Client: The target is an integron gene cassette protein from Kitasatospora.

Target sequence: MKLFIRALIIGDIDGEQVPEIAATSLDSFSHNPFVVFADGWEIEVGTTSDLRGDATWQPGIERSTYYLDCWPESELSWQEIYAALDKLRHGFEAAGTRLAWQLIDQLAE

Starting minibinder: RAKRERALRRLKQFIRVYLRNGSSLGLEEEVAWAFESGASLEDIIEALRQVARNEGYSPEEAEEKAREIGPLLREYVERAARRQ

The predicted pose of the binder on its target:
């Protein structure tokens, strides 16, 4: 079992802003255009149309254009997880959007 | 398998930017990671076709993009293979 957190970004936003907001929210200066490297996290930015037919699809994706797949690098505490998610929530709310959260089980290797 | 699927999902966003703007920033690195994660060149080219169709290209136009861009993706895979 391999779990990760998906945030559906609800509201109008320019796709180029998404990785910058995510990085800034987590006090990170480092990203490969669509992958944000933050303390204990990898955040992968995607476009929801690409989830059509994907094994990780869940209902509700049609309400957003962009999503974040948030991968903890190690075994984070619940406090650490909630703190990072709260920072992301604040950053995207300041940009005029909101986040809808999903917990996703990607099939193990 | 799960690592491969993650890598291909991630790669699609870089392909999308290439199709829209011609920017290959980060693209070689992501193709290499997909290959190292178990994706074949065929898987990577199919990801390109899927992104093209999701961007509104007809199936014929998506195939034309695959033919046009495929040599670049092949070169990136070949470079990654030499580093193994």
């Amino acid at each position: 079992m391999k779990l990760f957190i998906r945030a559906l970004i609800i509201g109008d936003i320019d796709g180029e802003q998404v990785p910058e907001i995510a990085a800034t929210s987590l006090d990170s200066f480092s990203h490969n255009p669509f992958v944000v490297f933050a303390d204990g996290w990898e955040i992968e930015v995607g476009t929801t149309s690409d989830l059509r037919g994907d094994a990780t699809w869940q209902p509700g994706i049609e309400r957003s254009t962009y999503y974040l797949d948030c991968w903890p690098e190690s075994e984070l505490s619940w406090q650490e997880i909630y703190a990072a998610l709260d920072k992301l929530r604040h950053g995207f709310e300041a940009a005029g959007t909101r986040l809808a959260w999903q917990l996703i089980d990607q099939l193990a290797e | 398998r799960a690592k491969r699927e993650r890598a291909l999902r991630r790669l699609k966003q870089f392909i999308r930017v290439y199709l829209r703007n011609g920017s290959s920033l980060g693209l070689e690195e992501e193709v290499a990671w997909a290959f190292e994660s178990g994706a074949s060149l065929e898987d990577i080219i199919e990801a390109l076709r899927q992104v093209a169709r999701n961007e509104g290209y007809s199936p014929e136009e998506a195939e034309e993009k695959a033919r046009e861009i495929g040599p670049l993706l092949r070169e990136y895979v070949e470079r990654a293979a030499r580093r193994q």

Consultant: All structures and binding effects discussed here are computed predictions, not measurements.

Client: The first design is Arg6→Leu + Arg9→Tyr + Phe14→Met, in the binder's first helix. What do the original residues touch, and how does it fare?

Consultant: Arg6 forms salt bridges with target Glu42 and Glu44, Arg9 does so with target Asp54 and Asp69, and Phe14 covers target Asn32 through Val35. The design ranks far below the start, with no reliable binding pose. Losing charge pairs is a plausible cause, though the three effects cannot be separated.

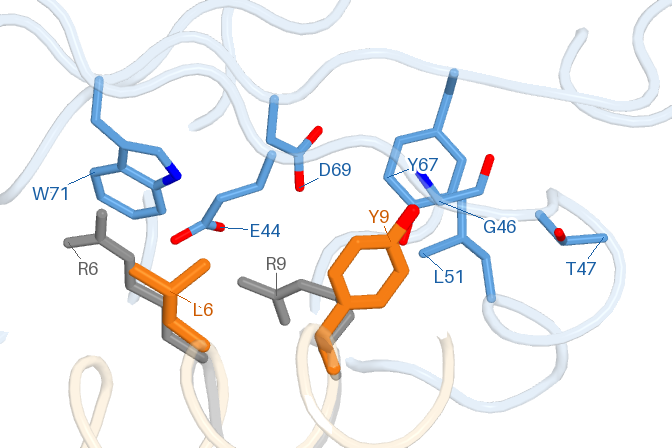
Arg9→Tyr and Arg6→Leu are overlaid on the earlier pose near target Glu44, Asp69 and Trp71, with old side chains gray, new ones orange and target residues blue. The close-ups each come from a single predicted structure, whose polar contacts are dashed; only those that persist from model to model count as bonds in the text.

Client: What about Ala2→Leu + Lys12→Asn + Gln13→Phe?

Consultant: Ala2 touches target Gln106, Lys12 lies against target Asp50, and Gln13 hydrogen-bonds to target Thr47. Predicted binding is much weaker, and the binder's placement is uncertain. Phenylalanine cannot make glutamine's side-chain hydrogen bonds, which may contribute. The start remains the template, the design that further replacements build on.

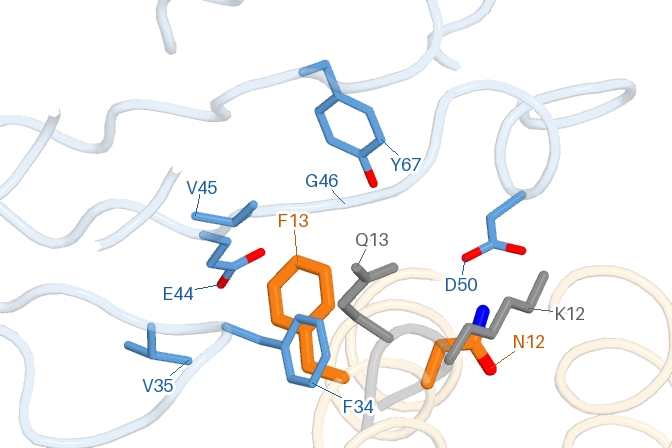
Gln13→Phe and Lys12→Asn appear with target Phe34, Gly46 and Asp50.

Client: And Phe14→Tyr + Val17→Tyr + Leu25→Val?

Consultant: All three face one target loop: Phe14 spans it, Val17 meets its Phe34, and Leu25, in a binder loop, meets its Pro33. This design ranks higher and becomes the template. Tyr14 hydrogen-bonds to target Asn32 as binder Glu30 loses its bond there, while Tyr17 and Val25 keep their predecessors' partners. The fit around the loop may improve, but no single replacement can take the credit.

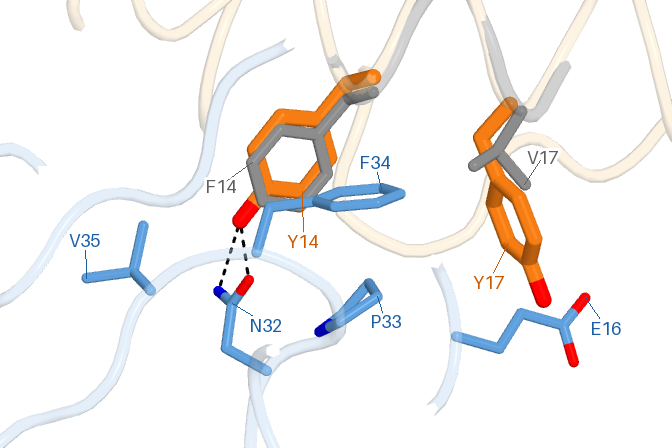
Phe14→Tyr and Val17→Tyr are shown beside target Asn32, Pro33 and Phe34.

Client: How does Arg6→Lys + Tyr17→Glu + Asn54→Leu compare?

Consultant: Arg6 pairs with the two target glutamates, Tyr17 rests on target Phe34, and Asn54, in the third helix, hydrogen-bonds to target Asp50 and the Ser49 backbone. The design scores far below the template and has no dependable pose. Lysine keeps the charge, but leucine cannot keep those hydrogen bonds, and glutamate probably suits an aromatic neighbor poorly.

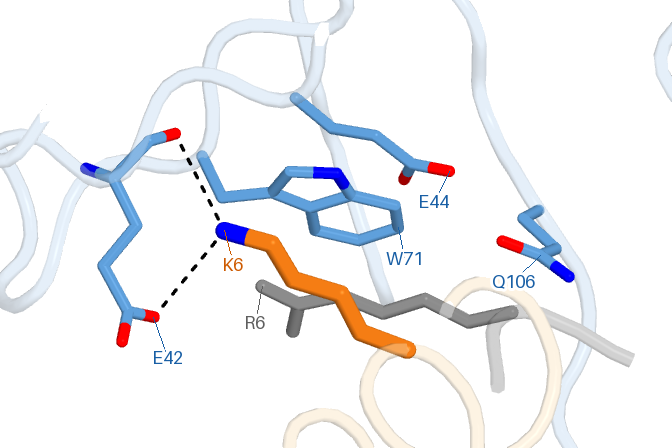
Arg6→Lys is drawn with target Glu42, Glu44 and Trp71.

Client: What happens with Arg6→His + Tyr17→Phe?

Consultant: Besides its salt bridges, Arg6 leans on target Trp71, while Tyr17 contacts target Phe34. This is a much poorer predicted binder. Phe17 keeps its contact, and His6 still reaches Trp71 and hydrogen-bonds to target Glu44, but the salt bridges disappear. That points to the shorter, mostly neutral histidine as the likelier cause.

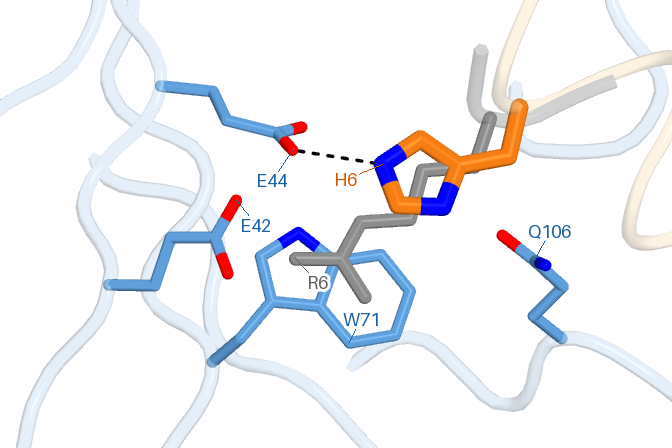
Arg6→His appears among target Glu42, Glu44 and Trp71.

Client: What about Glu5→Trp + Tyr14→Asn + Tyr17→Val?

Consultant: Glu5 only grazes target Ala55, whereas the tyrosines cover the target loop around Phe34. The design ranks far lower, with no clear docking position. Reduced loop coverage or the bulky tryptophan could be responsible.

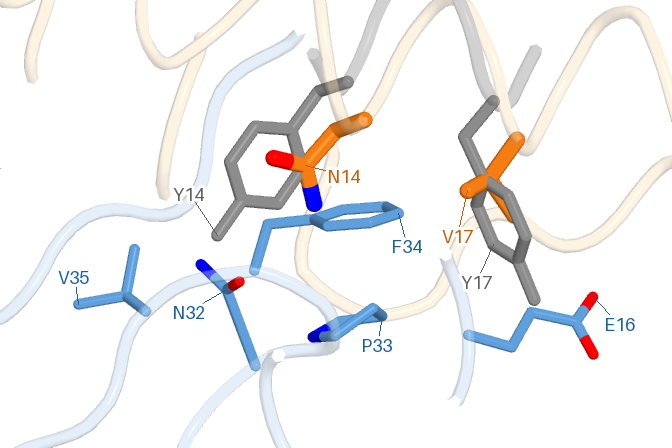
Tyr14→Asn and Tyr17→Val are shown with target Asn32, Pro33 and Phe34.

Client: And Arg9→His + Lys12→Arg + Asn54→Lys?

Consultant: Arg9 bridges target Asp54 and Asp69, while binder Lys12 and Asn54 both meet target Asp50. Predicted binding is far weaker, and the pose is unresolved. Added positive charge near Asp50 apparently cannot make up for the original interactions.

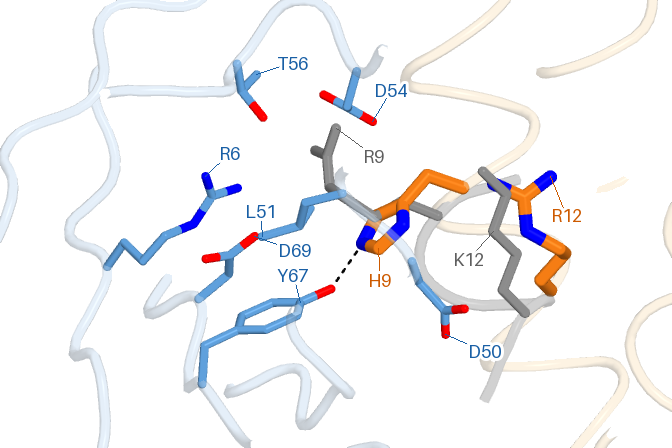
Arg9→His and Lys12→Arg appear with target Asp50, Asp54 and Asp69.

Client: What does Tyr14→Ser do alone?

Consultant: Tyr14 lies across target Asn32, Pro33 and Phe34. The design scores below the template. Serine merely brushes Phe34, suggesting that a hydroxyl is no substitute for the ring's broad packing surface.

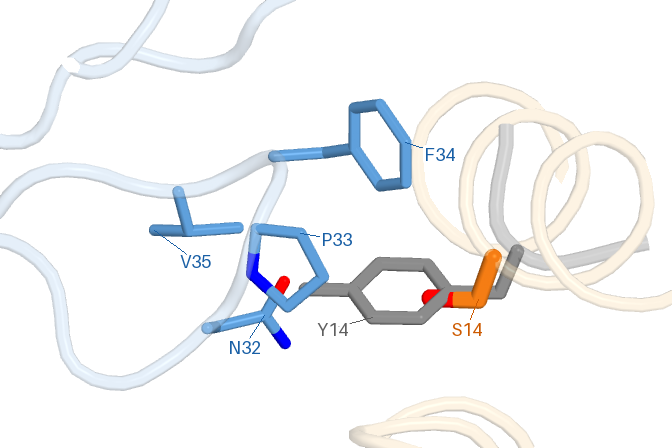
Tyr14→Ser is drawn beside target Asn32 through Val35.

Client: And Tyr17→Ala alone?

Consultant: Tyr17 sits against target Phe34. Predicted binding is stronger, so Ala17 joins the template. Alanine still touches Phe34, and binder Gln13 gains packing against target Thr47, although binder Arg9 loses a hydrogen bond to target Thr56. A methyl group seems sufficient here, and may let the helix settle more comfortably.

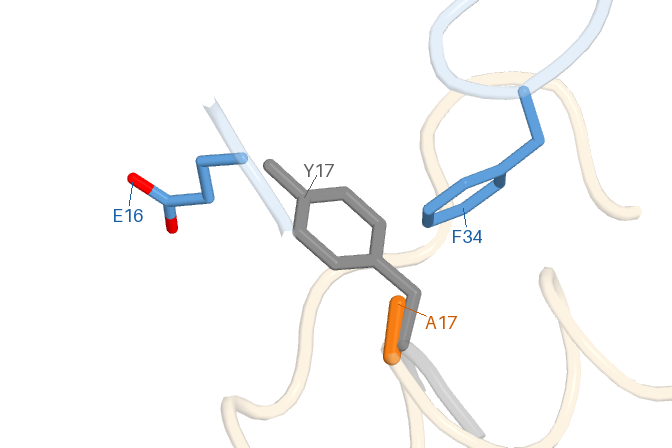
Tyr17→Ala is shown with target Glu16 and Phe34.

Client: How does Arg9→Val fare?

Consultant: Arg9 pairs with target Asp54 and Asp69, but also lies near a like charge, the target's own Arg6. The design ranks much lower. Valine makes only glancing contact with target Tyr67, both salt bridges vanish, and binder Arg1 and Ala2 lose contacts too. Arginine's attraction to the aspartates probably outweighs the nearby repulsion.

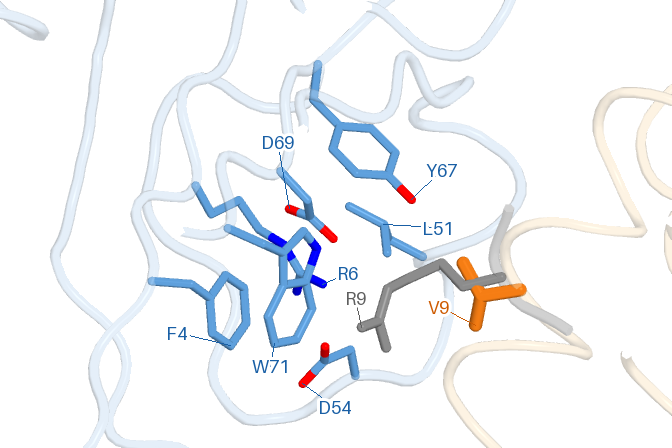
Binder Arg9→Val appears with target Arg6, Asp54, Tyr67 and Asp69.

Client: What about Arg9→Tyr + Ala17→Ser + Val25→Ala?

Consultant: Arg9 holds those same aspartates, while Ala17 and Val25 touch target Phe34 and Pro33. This is a far poorer predicted binder, without a trustworthy pose. That fits a need for arginine at position 9, though a smaller nonpolar surface facing the loop could also matter.

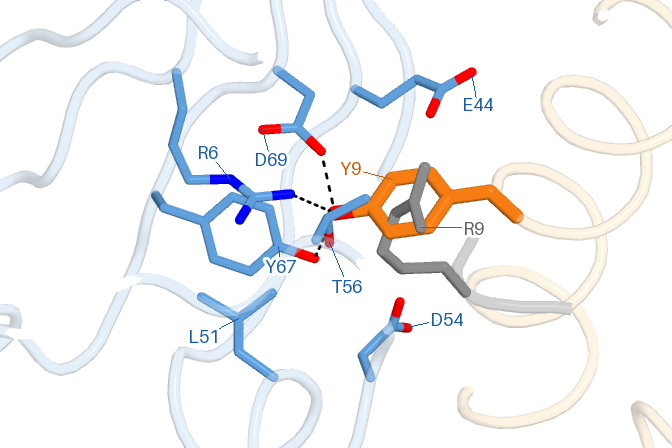
Arg9→Tyr is drawn near target Asp54, Tyr67 and Asp69.

Client: And Arg1→Leu + Lys12→Ala + Asn54→Gln?

Consultant: Arg1, at the binder's tip, forms a salt bridge with target Glu109; Lys12 and Asn54 contact target Asp50. The design scores far below the template and cannot be placed reliably. Disturbing two partners of Asp50 may be costly, since alanine lacks lysine's charge and glutamine holds its amide farther out than asparagine.

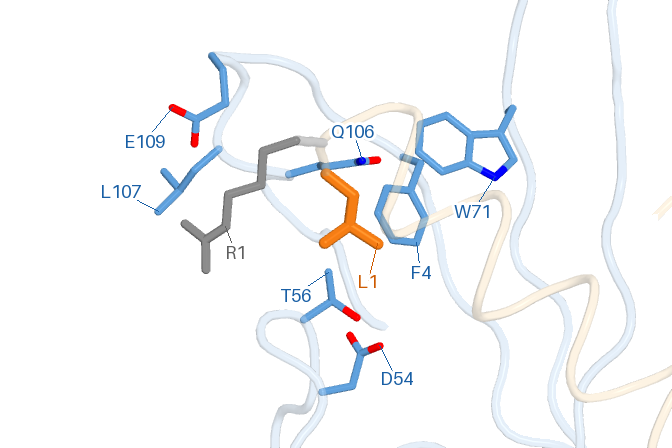
Arg1→Leu is overlaid on the earlier pose near target Gln106, Leu107 and Glu109.

Client: What comes of Arg1→His + Glu30→Ser?

Consultant: Arg1 pairs with target Glu109, while Glu30, in the second helix, has no persistent target contact in this template. Predicted binding is weaker. His1 scarcely reaches Glu109, and Ser30 has no stable partner either. The contacts do not settle the cause; serine might also make its helix less stable.

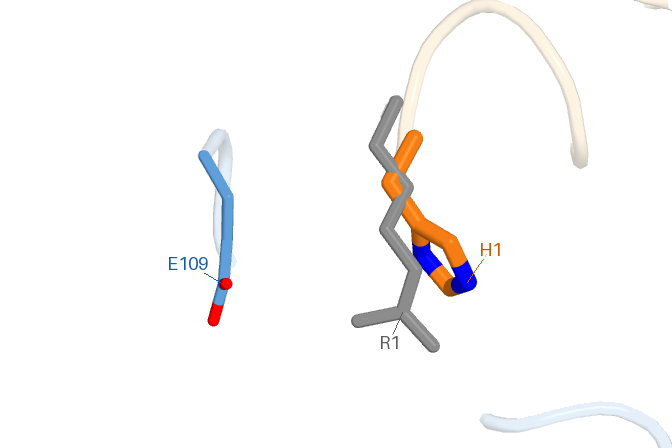
Arg1→His is shown with target Glu109.

Client: And Arg1→Ser + Tyr14→Phe?

Consultant: Arg1 has that same salt bridge, and Tyr14 now rests on target Pro33 and Phe34 without its earlier hydrogen bond. This is a better predicted binder, and both replacements enter the template. Ser1 makes no lasting contact, so the Glu109 bridge appears dispensable. Phe14, the starting residue, additionally reaches target Asn32 and Val35. That wider packing may explain the gain, though neither replacement is isolated.

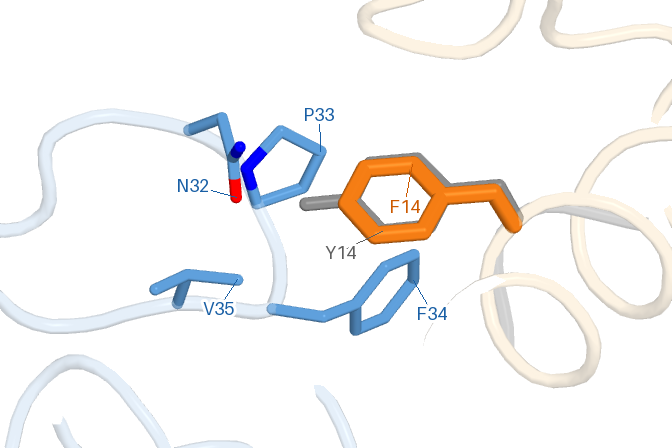
Tyr14→Phe appears beside target Asn32, Pro33, Phe34 and Val35.

Client: What does Lys12→Tyr do?

Consultant: Lys12 lies against target Asp50. With this single replacement the design ranks far lower, and no convincing pose emerges. A flexible, positive side chain probably suits that acidic spot better than a bulky neutral ring.

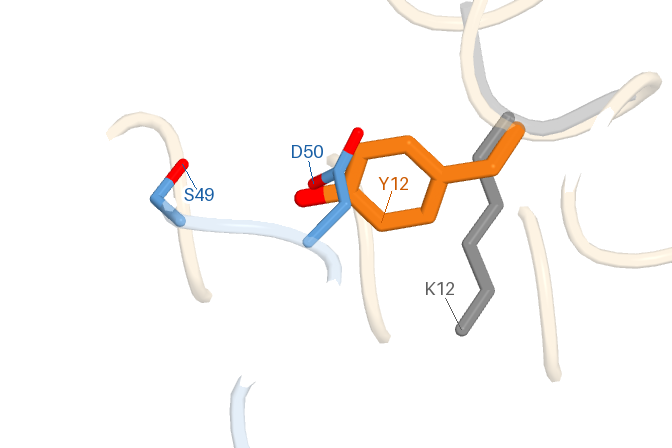
Lys12→Tyr is overlaid on the earlier pose beside target Ser49 and Asp50.

Client: How about Arg6→Glu + Arg10→Glu + Phe14→Tyr?

Consultant: Both arginines form salt bridges with target Glu42 and Glu44, and Phe14 covers the target loop. Predicted binding is much weaker, with the arrangement left uncertain. Earlier templates tolerate Tyr14, so repulsion between the new glutamates and the target's is the likelier explanation.

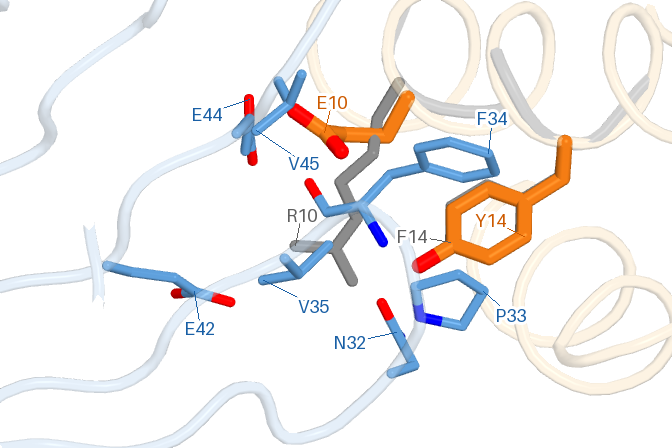
Phe14→Tyr and Arg10→Glu are overlaid on the earlier pose near target Phe34, Glu42 and Glu44.

Client: And Arg6→Asn + Asn54→Leu?

Consultant: Arg6 engages target Glu42, Glu44 and Trp71, and Asn54 hydrogen-bonds to target Ser49 and Asp50. The design scores far below the template and lacks a well-defined pose. It probably gives up polar anchors at two separate sites.

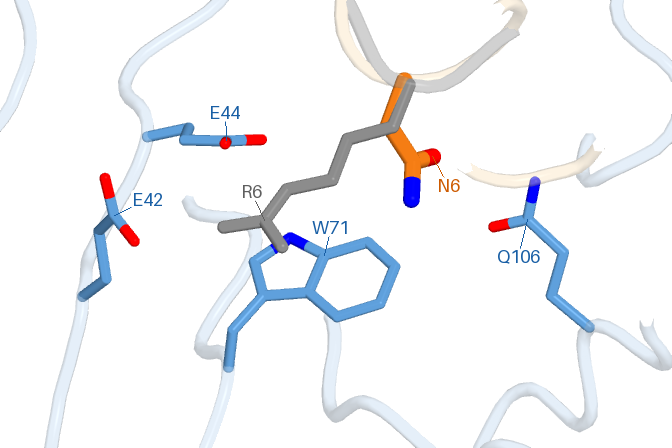
Arg6→Asn is overlaid on the earlier pose with target Glu42, Glu44 and Trp71.

Client: What about Asn54→Asp?

Consultant: Asn54 bonds to the target's Ser49 backbone and to Asp50. The design is a much poorer predicted binder. Those bonds disappear, the new aspartate sits close to negative Asp50, and binder Gln13 loses its bond to the target's Thr47 backbone. The shape hardly changes, so exchanging a hydrogen-bond donor for a repelling charge is the likely cause.

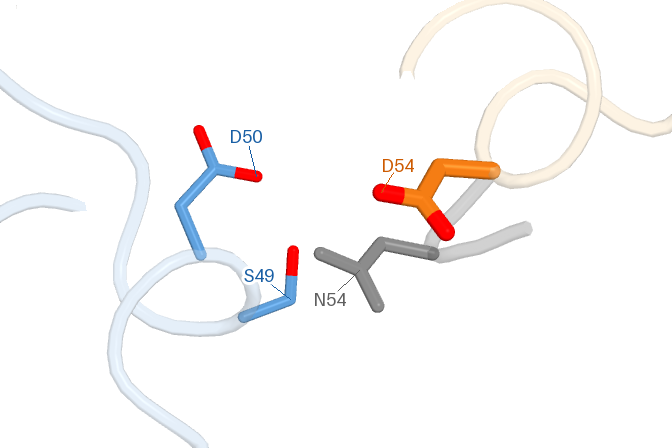
Binder Asn54→Asp is drawn with target Ser49 and Asp50.

Client: Which design ranks highest overall?

Consultant: The one carrying Arg1→Ser + Val17→Ala + Leu25→Val relative to the start. It ranks far above the start, and its interface is predicted with confidence.

Its sequence: SAKRERALRRLKQFIRAYLRNGSSVGLEEEVAWAFESGASLEDIIEALRQVARNEGYSPEEAEEKAREIGPLLREYVERAARRQ

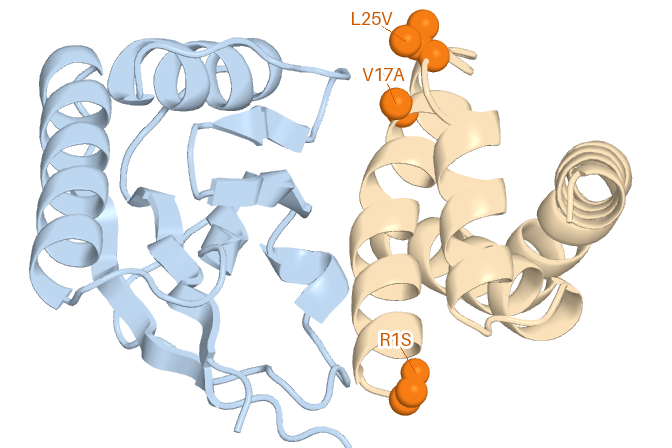
The whole final complex shows the target in pale blue and the binder in pale orange, with side chains that differ from the start as orange spheres.

Client: So what does this target want from a binder?

Consultant: The predictions favor a helix presenting long, positive side chains to the target's acidic patches: binder Arg6 and Arg10 to Glu42 and Glu44, Arg9 to Asp54 and Asp69, and Lys12 and Arg16 to Asp50. Single replacements support Arg9 and Lys12; the case for Arg6 and Arg10 rests on combined replacements, and for Arg16 on contacts alone. They also favor neutral amides, with binder Asn54 bonding to target Ser49 and Asp50 and, on less direct evidence, Gln13 to target Thr47.

Against the target's Pro33 and Phe34 loop, the favored combination is an aromatic ring at binder position 14, a small alanine at 17 and a nonpolar valine at 25. Position 1 need not be charged. The predictions argue against neutralizing or reversing the central positive charges, shrinking position 14 to a small polar residue, or placing an acid beside target Asp50.